The surface this binder covered lay at the C-terminal end of a tetratricopeptide repeat protein from Bacilli. It was a helical face of hydrophobic side chains bordered by charged ones, with a loop at one edge and a short tail at the end of the chain.

Target sequence: MFKGLFKKRNSHVPKKEENQTPETKPARDPEELKQELHHLQQQLRQAEDGDKITILNNLGQIYQELGDADQAIQYFEKSLAEKEQFGSAYNGLLFLYDRKRQEAARAKNDDEIQKWVSKMDRLVDMSKRVMRSSLS

Starting design, an 89-residue minibinder: QPRRYFSPEQMREMFNFFELIFRIFARANDDEDDDAAFEQIMERELDEFFEFFLDIDESDFEDFLDDDERRMFRRIKREIRRLRRRRRR

Folding the sequences together gives this model.
């Protein structure tokens, strides 16, 4: 059991900011978020491959701040489809999939529990591939 | 061009991902209402991550982490080694 290390880290550093959860920050004005969303969508249509990943990650974060978990998941998943690399998409998806699994568990919806557990399992498997391809 | 090492930014993001996995696992271990199938999947995945995490050379992290983070990384490795010795049995 590895519980002690997380408790120490939690008391020294706000873990939610490190784990890219925008709900630990002061909420931004929804109208400002929607304006930024519009600009990012325009940029996405014109983006080259390298810039595209950053824009998709930012879109995912904006939708997460707006409370639209389904859209946030879609944009983070698009980001990983462009390139499997560690970053806000990996961390965002792991957090959101776990939230969805917890919601399904509270609703006692076994099919939804299995859906989100499977997505978490695939995400972890993908991270192992990324680690292997990145090691010298 | 693709080497088998992470850039400084990728190393930090990988560490953040591991920390999030550990937080999820620790919460599940403390919450007795969590699904047993989920705990088994996370335990299996953690064992594979532990094997990989132990293989990472500490020198690959030193320049990317502050002193507190480096101490935490070394502590995590020690606890993983203890846990793996117990769980192999």
């Amino acid at each position: 059991m590895f519980k002690g290390l997380f408790k120490k880290r939690n008391s020294h550093v706000p873990k939610k900011e490190e784990n890219q959860t925008p709900e630990t920050k002061p909420a931004r004005d929804p109208e400002e978020l929607k304006q930024e969303l519009h600009h990012l969508q325009q940029q996405l249509r014109q983006a080259e491959d390298g810039d595209k990943i950053t824009i998709l990650n930012n879109l995912g974060q904006i939708y997460q701040e707006l409370g639209d978990a389904d859209q946030a998941i879609q944009y983070f998943e698009k980001s990983l489809a462009e390139k499997e690399q560690f970053g806000s998409a990996y961390n965002g998806l792991l957090f959101l999939y776990d939230r969805k699994r917890q919601e399904a568990a509270r609703a006692k919806n076994d099919d939804e529990i299995q859906k989100w557990v499977s997505k978490m399992d695939r995400l972890v498997d993908m991270s192992k591939r990324v680690m292997r391809s990145s090691l010298s | 061009q693709p080497r088998r090492y992470f850039s400084p930014e990728q190393m930090r993001e990988m560490f953040n991902f591991f920390e999030l996995i550990f937080r999820i696992f620790a919460r599940a271990n403390d919450d007795e209402d969590d699904d047993a199938a989920f705990e088994q999947i996370m335990e299996r995945e953690l064992d594979e991550f532990f094997e990989f995490f132990l293989d990472i050379d500490e020198s690959d992290f030193e320049d990317f982490l502050d002193d507190d983070e480096r101490r935490m990384f070394r502590r995590i490795k020690r606890e993983i080694r203890r846990l793996r010795r117990r769980r192999r049995r």

The binder laid its first two helices across this face, from the target's Phe86 past Leu94 and Val124 to Met131. A script chose the swaps, and each mutant was compared with the parent, the best design up to that point. All structures and outcomes here came from a structural model, so they are plausible predictions that no experiment has checked.

## Mutant 1: I24Q

I24Q made the binder less likely to bind, by the model. In the parent, Ile24 of the first helix rested against the target's Leu94 and Asp98. With glutamine, the model could not place the binder reliably, so there were no new contacts to read. A polar amide may be a poor cover for Leu94. The swap was dropped.

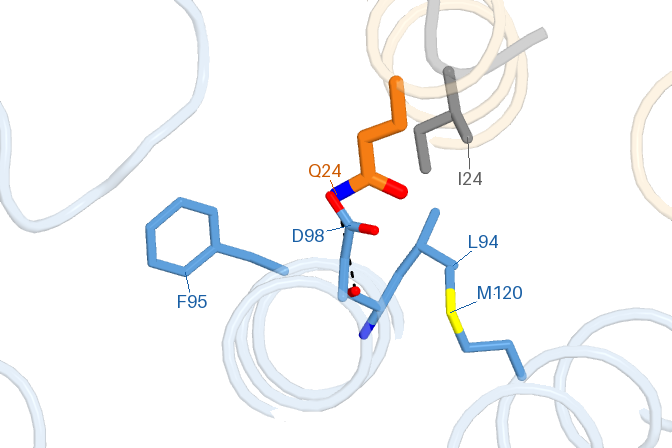
I24Q near the target's Leu94, Phe95, Asp98 and Met120, with the old side chain in gray, the new one in orange and target residues in blue. Only one of the repeated predictions is pictured each time, with dashes for its possible hydrogen bonds; some don't hold up in repeat predictions, and the text doesn't count them.

## Mutant 2: F18V and N29I

Together, F18V and N29I made binding far more likely in the model. Both were in the first helix. Phe18 had leaned on the target's Met131, which the smaller valine only grazed, and position 29 had no lasting target contact before or after. The binder shifted, bringing its Phe61 onto the target's Leu135 as its Phe52 left. Removing bulk may have let it settle differently, but neither swap was tested alone. This mutant became the parent.

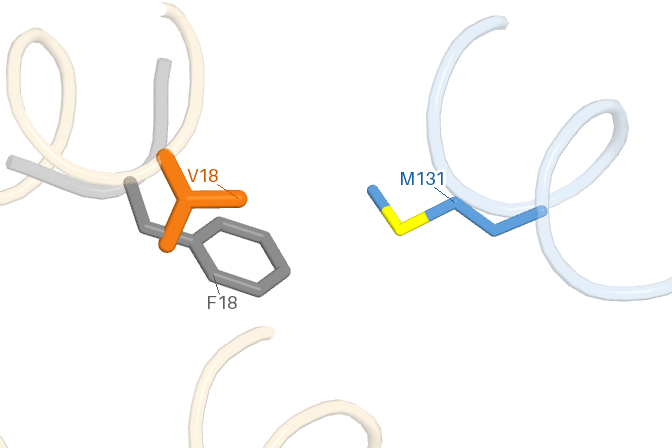
F18V beside the target's Met131.

## Mutant 3: R3L and E45M

The model judged R3L with E45M less likely to bind. Position 3, in the opening loop, made no stable target contact either way. Glu45, in the second helix, had sat close to the target's like-charged Asp121 and Asp125, and methionine reached Met120 and Val124 instead. That looked like better chemistry, but the binder moved and lost hydrogen bonds to the target's Gln85 and Asn91. Neither swap was kept.

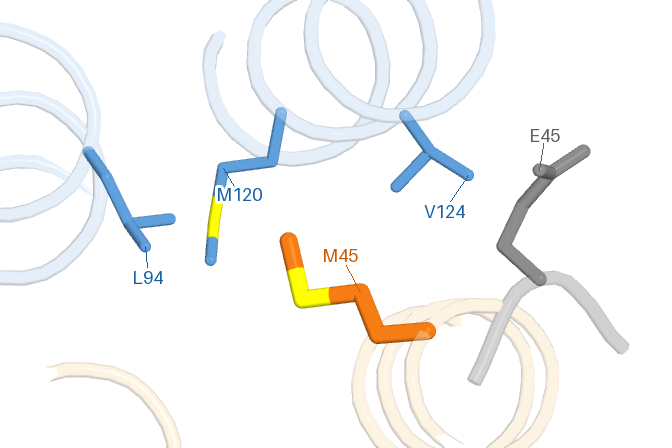
E45M with the target's Leu94, Met120 and Val124, the old binder overlaid on the new pose.

## Mutant 4: E13L and F49Y

Pairing E13L with F49Y lowered the predicted chance of binding. In the first helix, Leu13 still touched the target's Phe86 and Gly87 but could not make glutamate's hydrogen bond to Asn91. In the second, Tyr49 kept phenylalanine's contacts with the target's Val124, Lys128 and Met131 and added a hydrogen bond to Ser127. Burying a hydroxyl can cost more than its bond repays, though either swap, or the accompanying shift in pose, could have been responsible. The parent stayed.

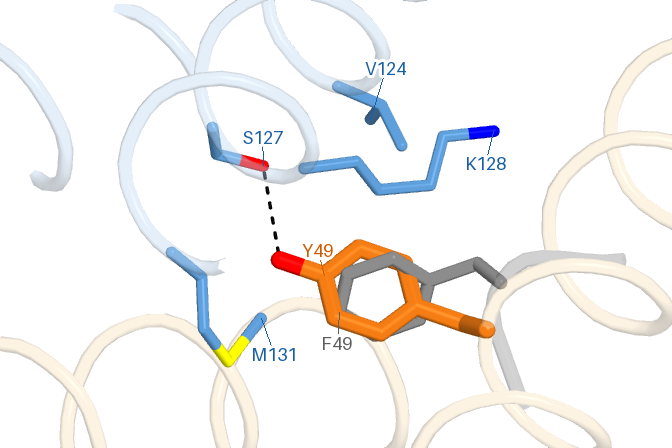
F49Y among the target's Val124, Ser127, Lys128 and Met131.

## Mutant 5: E13A and F17S

With E13A and F17S, the binder was about as likely to bind as its parent, by the model. Ala13 retained only the target's Phe86. Phe17, in the first helix, had spread across the target's Phe86, Tyr90, Asn91, Leu94, Leu123 and Ser127, while serine touched Phe86 and Tyr90 and hydrogen-bonded to Asn91. The shifted binder picked up contacts with the target's Val117, Asp121 and Leu135, which perhaps offset the missing ring. The swaps were not kept.

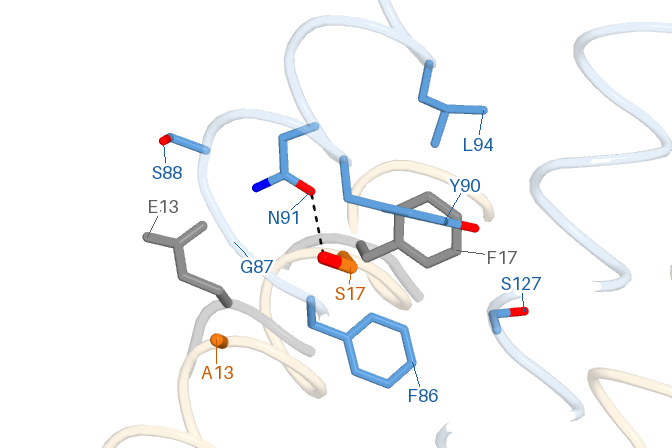
F17S and E13A near the target's Phe86, Gly87, Tyr90, Asn91 and Leu94.

## Mutant 6: F6M

F6M raised the modelled likelihood of binding. In the binder's opening loop, Phe6 had touched the target's Phe86 and Ser134, and methionine kept only Phe86. The pose adjusted, with the binder's Gln10 settling against Gln85 and Phe86 and its Ile21 reaching Val124, although hydrogen bonds to the target's Asn91 were lost. A flexible side chain may have allowed a closer fit nearby. This mutant became the parent.

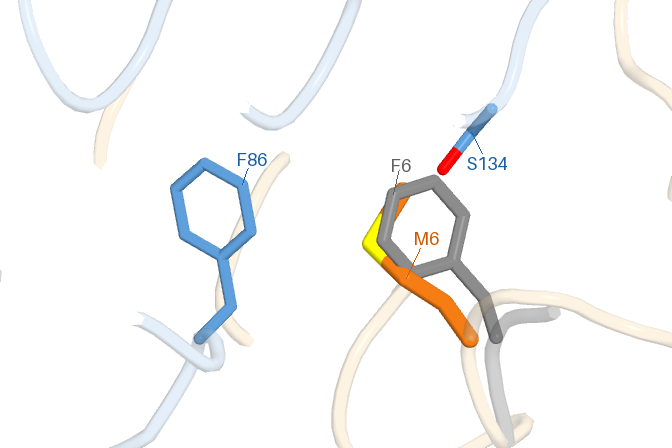
F6M with the target's Phe86 and Ser134.

## Mutant 7: E13D

E13D left the predicted chance of binding essentially unchanged. The shorter acid touched the target's Phe86 and Gly87 just as glutamate had. The binder's Phe17 regained a backbone hydrogen bond to Asn91, while Gln10 and Ile21 gave up their new packing, apparently an even trade. Glu13 stayed.

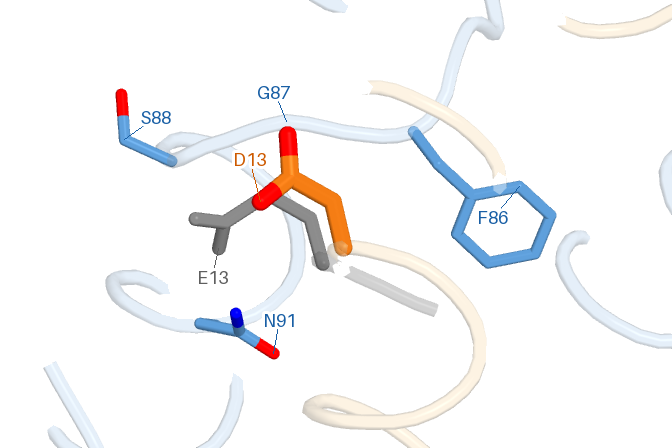
E13D near the target's Phe86, Gly87, Ser88 and Asn91.

## Mutant 8: F17S

On its own, F17S was less likely to bind, according to the model. Serine touched the target's Phe86 and Tyr90 and hydrogen-bonded to Asn91, but could not reach Leu94, Leu123 or Ser127 as the ring had. The binder shifted, and its Gln10 lost hold of the target's Gln85 and Phe86. Unlike mutant 5, which had a different parent and also carried E13A, this one gained nothing elsewhere to offset the lost hydrophobic cover. Phe17 stayed.

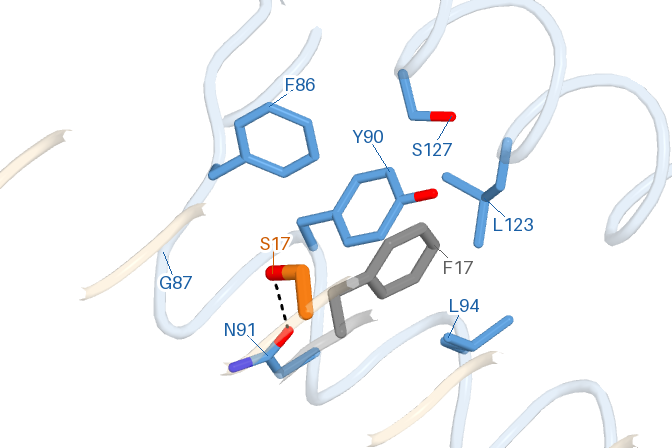
F17S among the target's Phe86, Tyr90, Asn91, Leu94, Leu123 and Ser127.

## Mutant 9: F17S and E45G

Combining F17S with E45G reduced the modelled chance of binding. Ser17 again abandoned the target's Leu94 and Leu123. Gly45 removed the repulsion with the target's Asp121 and Asp125, but only brushed Val124 and Lys128, and glycine tends to weaken helices. The binder moved and its Met6 left the target's Phe86. Since F17S alone had already hurt this parent, glycine's share was unclear. Both swaps were dropped.

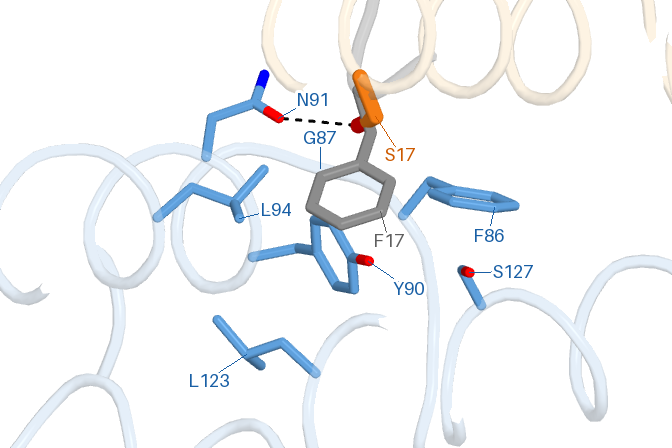
F17S in the double mutant, with the target's Phe86, Tyr90, Asn91, Leu94 and Leu123.

## Mutant 10: L46F and E62R

By the model, L46F with E62R was more likely to bind. In the second helix, Phe46 reached the target's Val124, where leucine had made no lasting contact. In the loop beyond, Arg62 kept glutamate's backbone pairing with the target's Ser134 and its contact with Leu135, while adding a hydrogen bond to the Ser133 backbone and a contact with Ser136. The binder's Tyr5 also bonded to Ser133. The extra hydrophobic cover, the firmer grip on the tail, or both could explain the gain. This mutant became the parent.

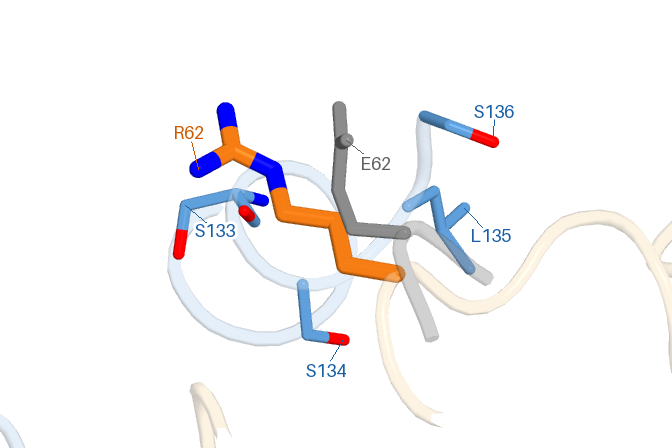
E62R along the target's Ser133, Ser134, Leu135 and Ser136.

## Mutant 11: F17S and F52Y

Binding became less likely in the model with F17S and F52Y. Ser17 once more traded broad packing for a hydrogen bond to the target's Asn91. In the second helix, Phe52 had lain against the target's Lys128, Met131 and Arg132, whereas tyrosine only skimmed Arg132 and Leu135. The shifted binder formed salt bridges to the target's Asp121 and Lys128, but these apparently did not repay the lost packing and the release of Ser133 by the binder's Tyr5. The parent stayed.

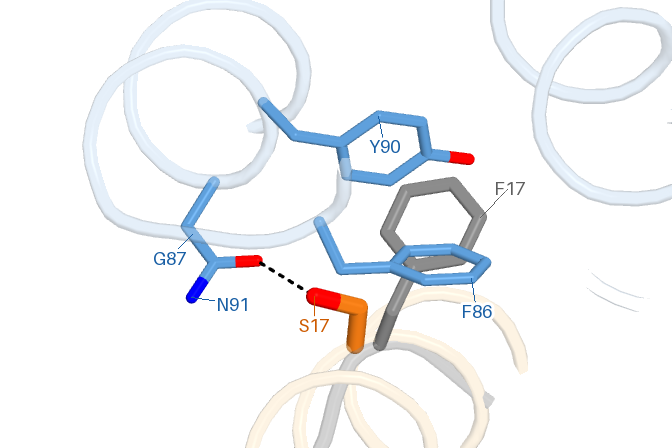
F17S near the target's Phe86, Gly87, Tyr90 and Asn91, the old binder overlaid on the new pose.

## Mutant 12: F38Q and F52Q

F38Q and F52Q gave a mutant that the model rated less likely to bind. At the near end of the second helix, Phe38 had covered the target's Arg101, Val117 and Met120. Glutamine kept Arg101 and touched Ile113, but left Val117 and Met120. At the far end, Gln52 lost the target's Met131 and hardly reached Lys128 or Arg132. Amides probably suited these greasy patches poorly, though the two effects could not be separated. Neither swap was kept.

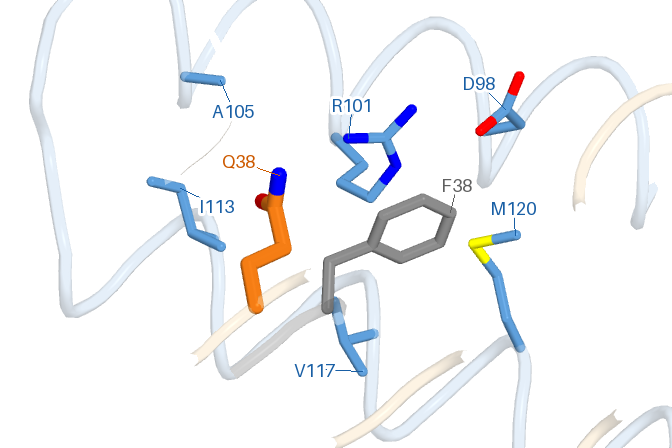
F38Q among the target's Arg101, Ile113, Val117 and Met120.

## Mutant 13: E45K and I56F

The model saw little difference in the chance of binding after E45K and I56F. Lys45 replaced the like-charge pairing with a salt bridge to the target's Asp121, and Phe56, in the loop after the second helix, touched the target's Leu135 as isoleucine had. The binder's Ile21 and Phe46 lost contact with the target's Val124, possibly cancelling any benefit from the charge. The parent stayed.

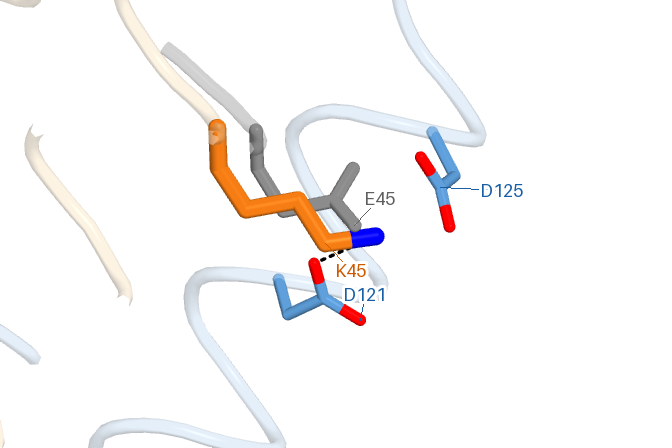
E45K facing the target's Asp121 and Asp125.

## Mutant 14: F46L and D60L

With F46L and D60L, the design was far less likely to bind, by the model. Returning to Leu46 gave up that position's contact with the target's Val124. Asp60, in the loop after the second helix, had hydrogen-bonded through its backbone to the target's Ser136, while leucine merely grazed Leu135. The pose shifted and the binder's Tyr5 let go of Ser133. Aspartate may have held the loop in shape for backbone pairing, but its role was not isolated. Both swaps were dropped.

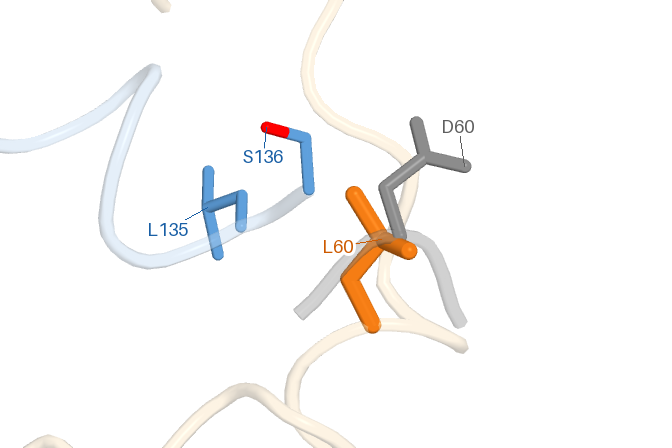
D60L beside the target's Leu135 and Ser136.

## Mutant 15: L20A

L20A was about as likely to bind as the parent in the model. Leu20, in the first helix, had rested on the target's Asn91, Leu94 and Phe95, and alanine made only faint contact with Asn91 and Leu94. This packing seemed dispensable, perhaps because the binder's Phe17, Ile21 and Ile24 still covered Leu94. The swap was not carried forward.

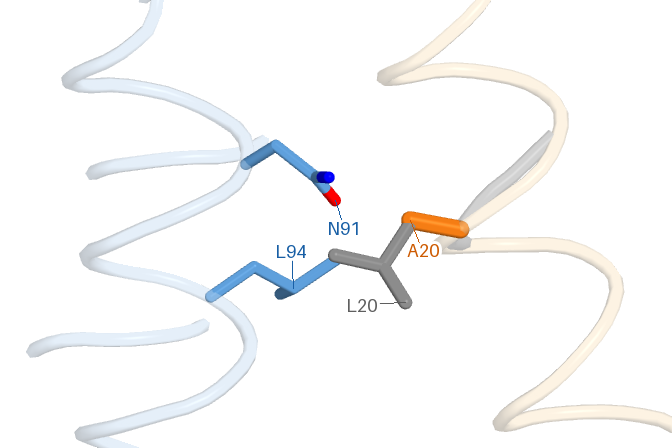
L20A near the target's Asn91 and Leu94, the old binder overlaid on the new pose.

## Mutant 16: F46Y and F52W

Predicted binding held roughly level with F46Y and F52W. Tyr46 still met the target's Val124, and Trp52 lay against Lys128, Met131 and Arg132 as phenylalanine had. Both sites seemed to accept another aromatic ring when that packing survived. The parent kept its phenylalanines.

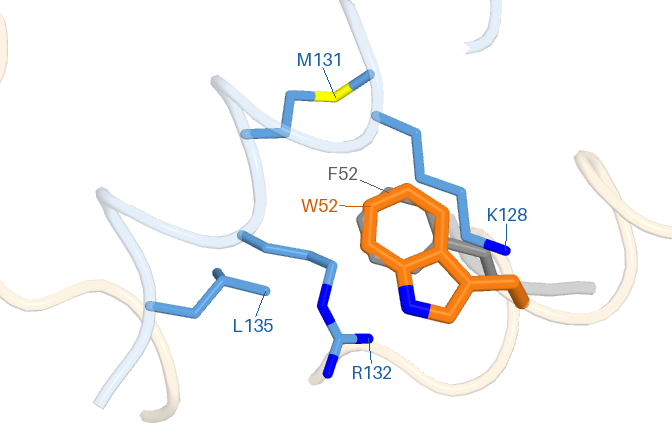
F52W with the target's Lys128, Met131, Arg132 and Leu135.

## Mutant 17: L20N

L20N made binding neither more nor less likely, by the model. Asparagine left the target's Leu94, kept Phe95 and hydrogen-bonded to Asn91, as did the binder's Glu13 and the backbone of its Phe17. Like the alanine result, this suggested a tolerant position. Leu20 stayed.

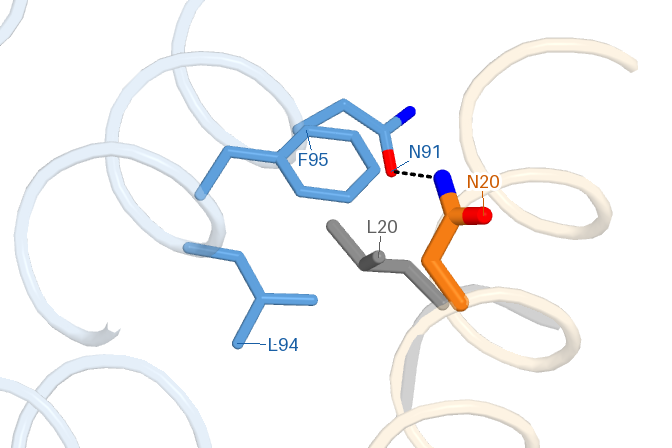
L20N with the target's Asn91, Leu94 and Phe95.

## What this target wants

The best design was mutant 10, which carried F6M, F18V, N29I, L46F and E62R. By the model, it was far more likely to bind than the starting design, and its interface was predicted with confidence.

Final design: QPRRYMSPEQMREMFNFVELIFRIFARAIDDEDDDAAFEQIMEREFDEFFEFFLDIDESDFRDFLDDDERRMFRRIKREIRRLRRRRRR

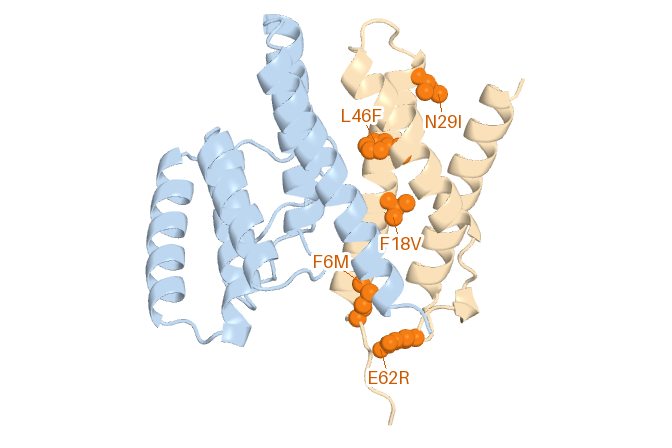
The final complex, with the target in pale blue, the binder in pale orange and the side chains that differ from the start as orange spheres.

The predictions favored hydrophobic cover along both binder helices. Single swaps supported an aromatic ring at binder position 17, over the target's Tyr90, Leu94 and Leu123, and a nonpolar side chain at 24, against Leu94. Paired swaps pointed less directly to rings at 38, over the target's Val117 and Met120, and at 46, 49 and 52, along Val124, Lys128 and Met131. Bulk was not favored everywhere: methionine beat phenylalanine at 6, and the largest predicted gain came with Val18 and Ile29 together.

At the target's tail, the model preferred designs in which the binder's Tyr5, Asp60 and Arg62 held Ser133 to Ser136 with hydrogen bonds, many involving backbone. Binder position 20 accepted small or polar side chains, and 13 accepted a shorter acid. Removing the like charge at 45 never produced a predicted gain, though it was only tried alongside other swaps.

Above all, the predictions favored avoiding polar replacements that uncovered the target's hydrophobic patches, even when they brought a new hydrogen bond, and avoiding changes that loosened the grip on its tail.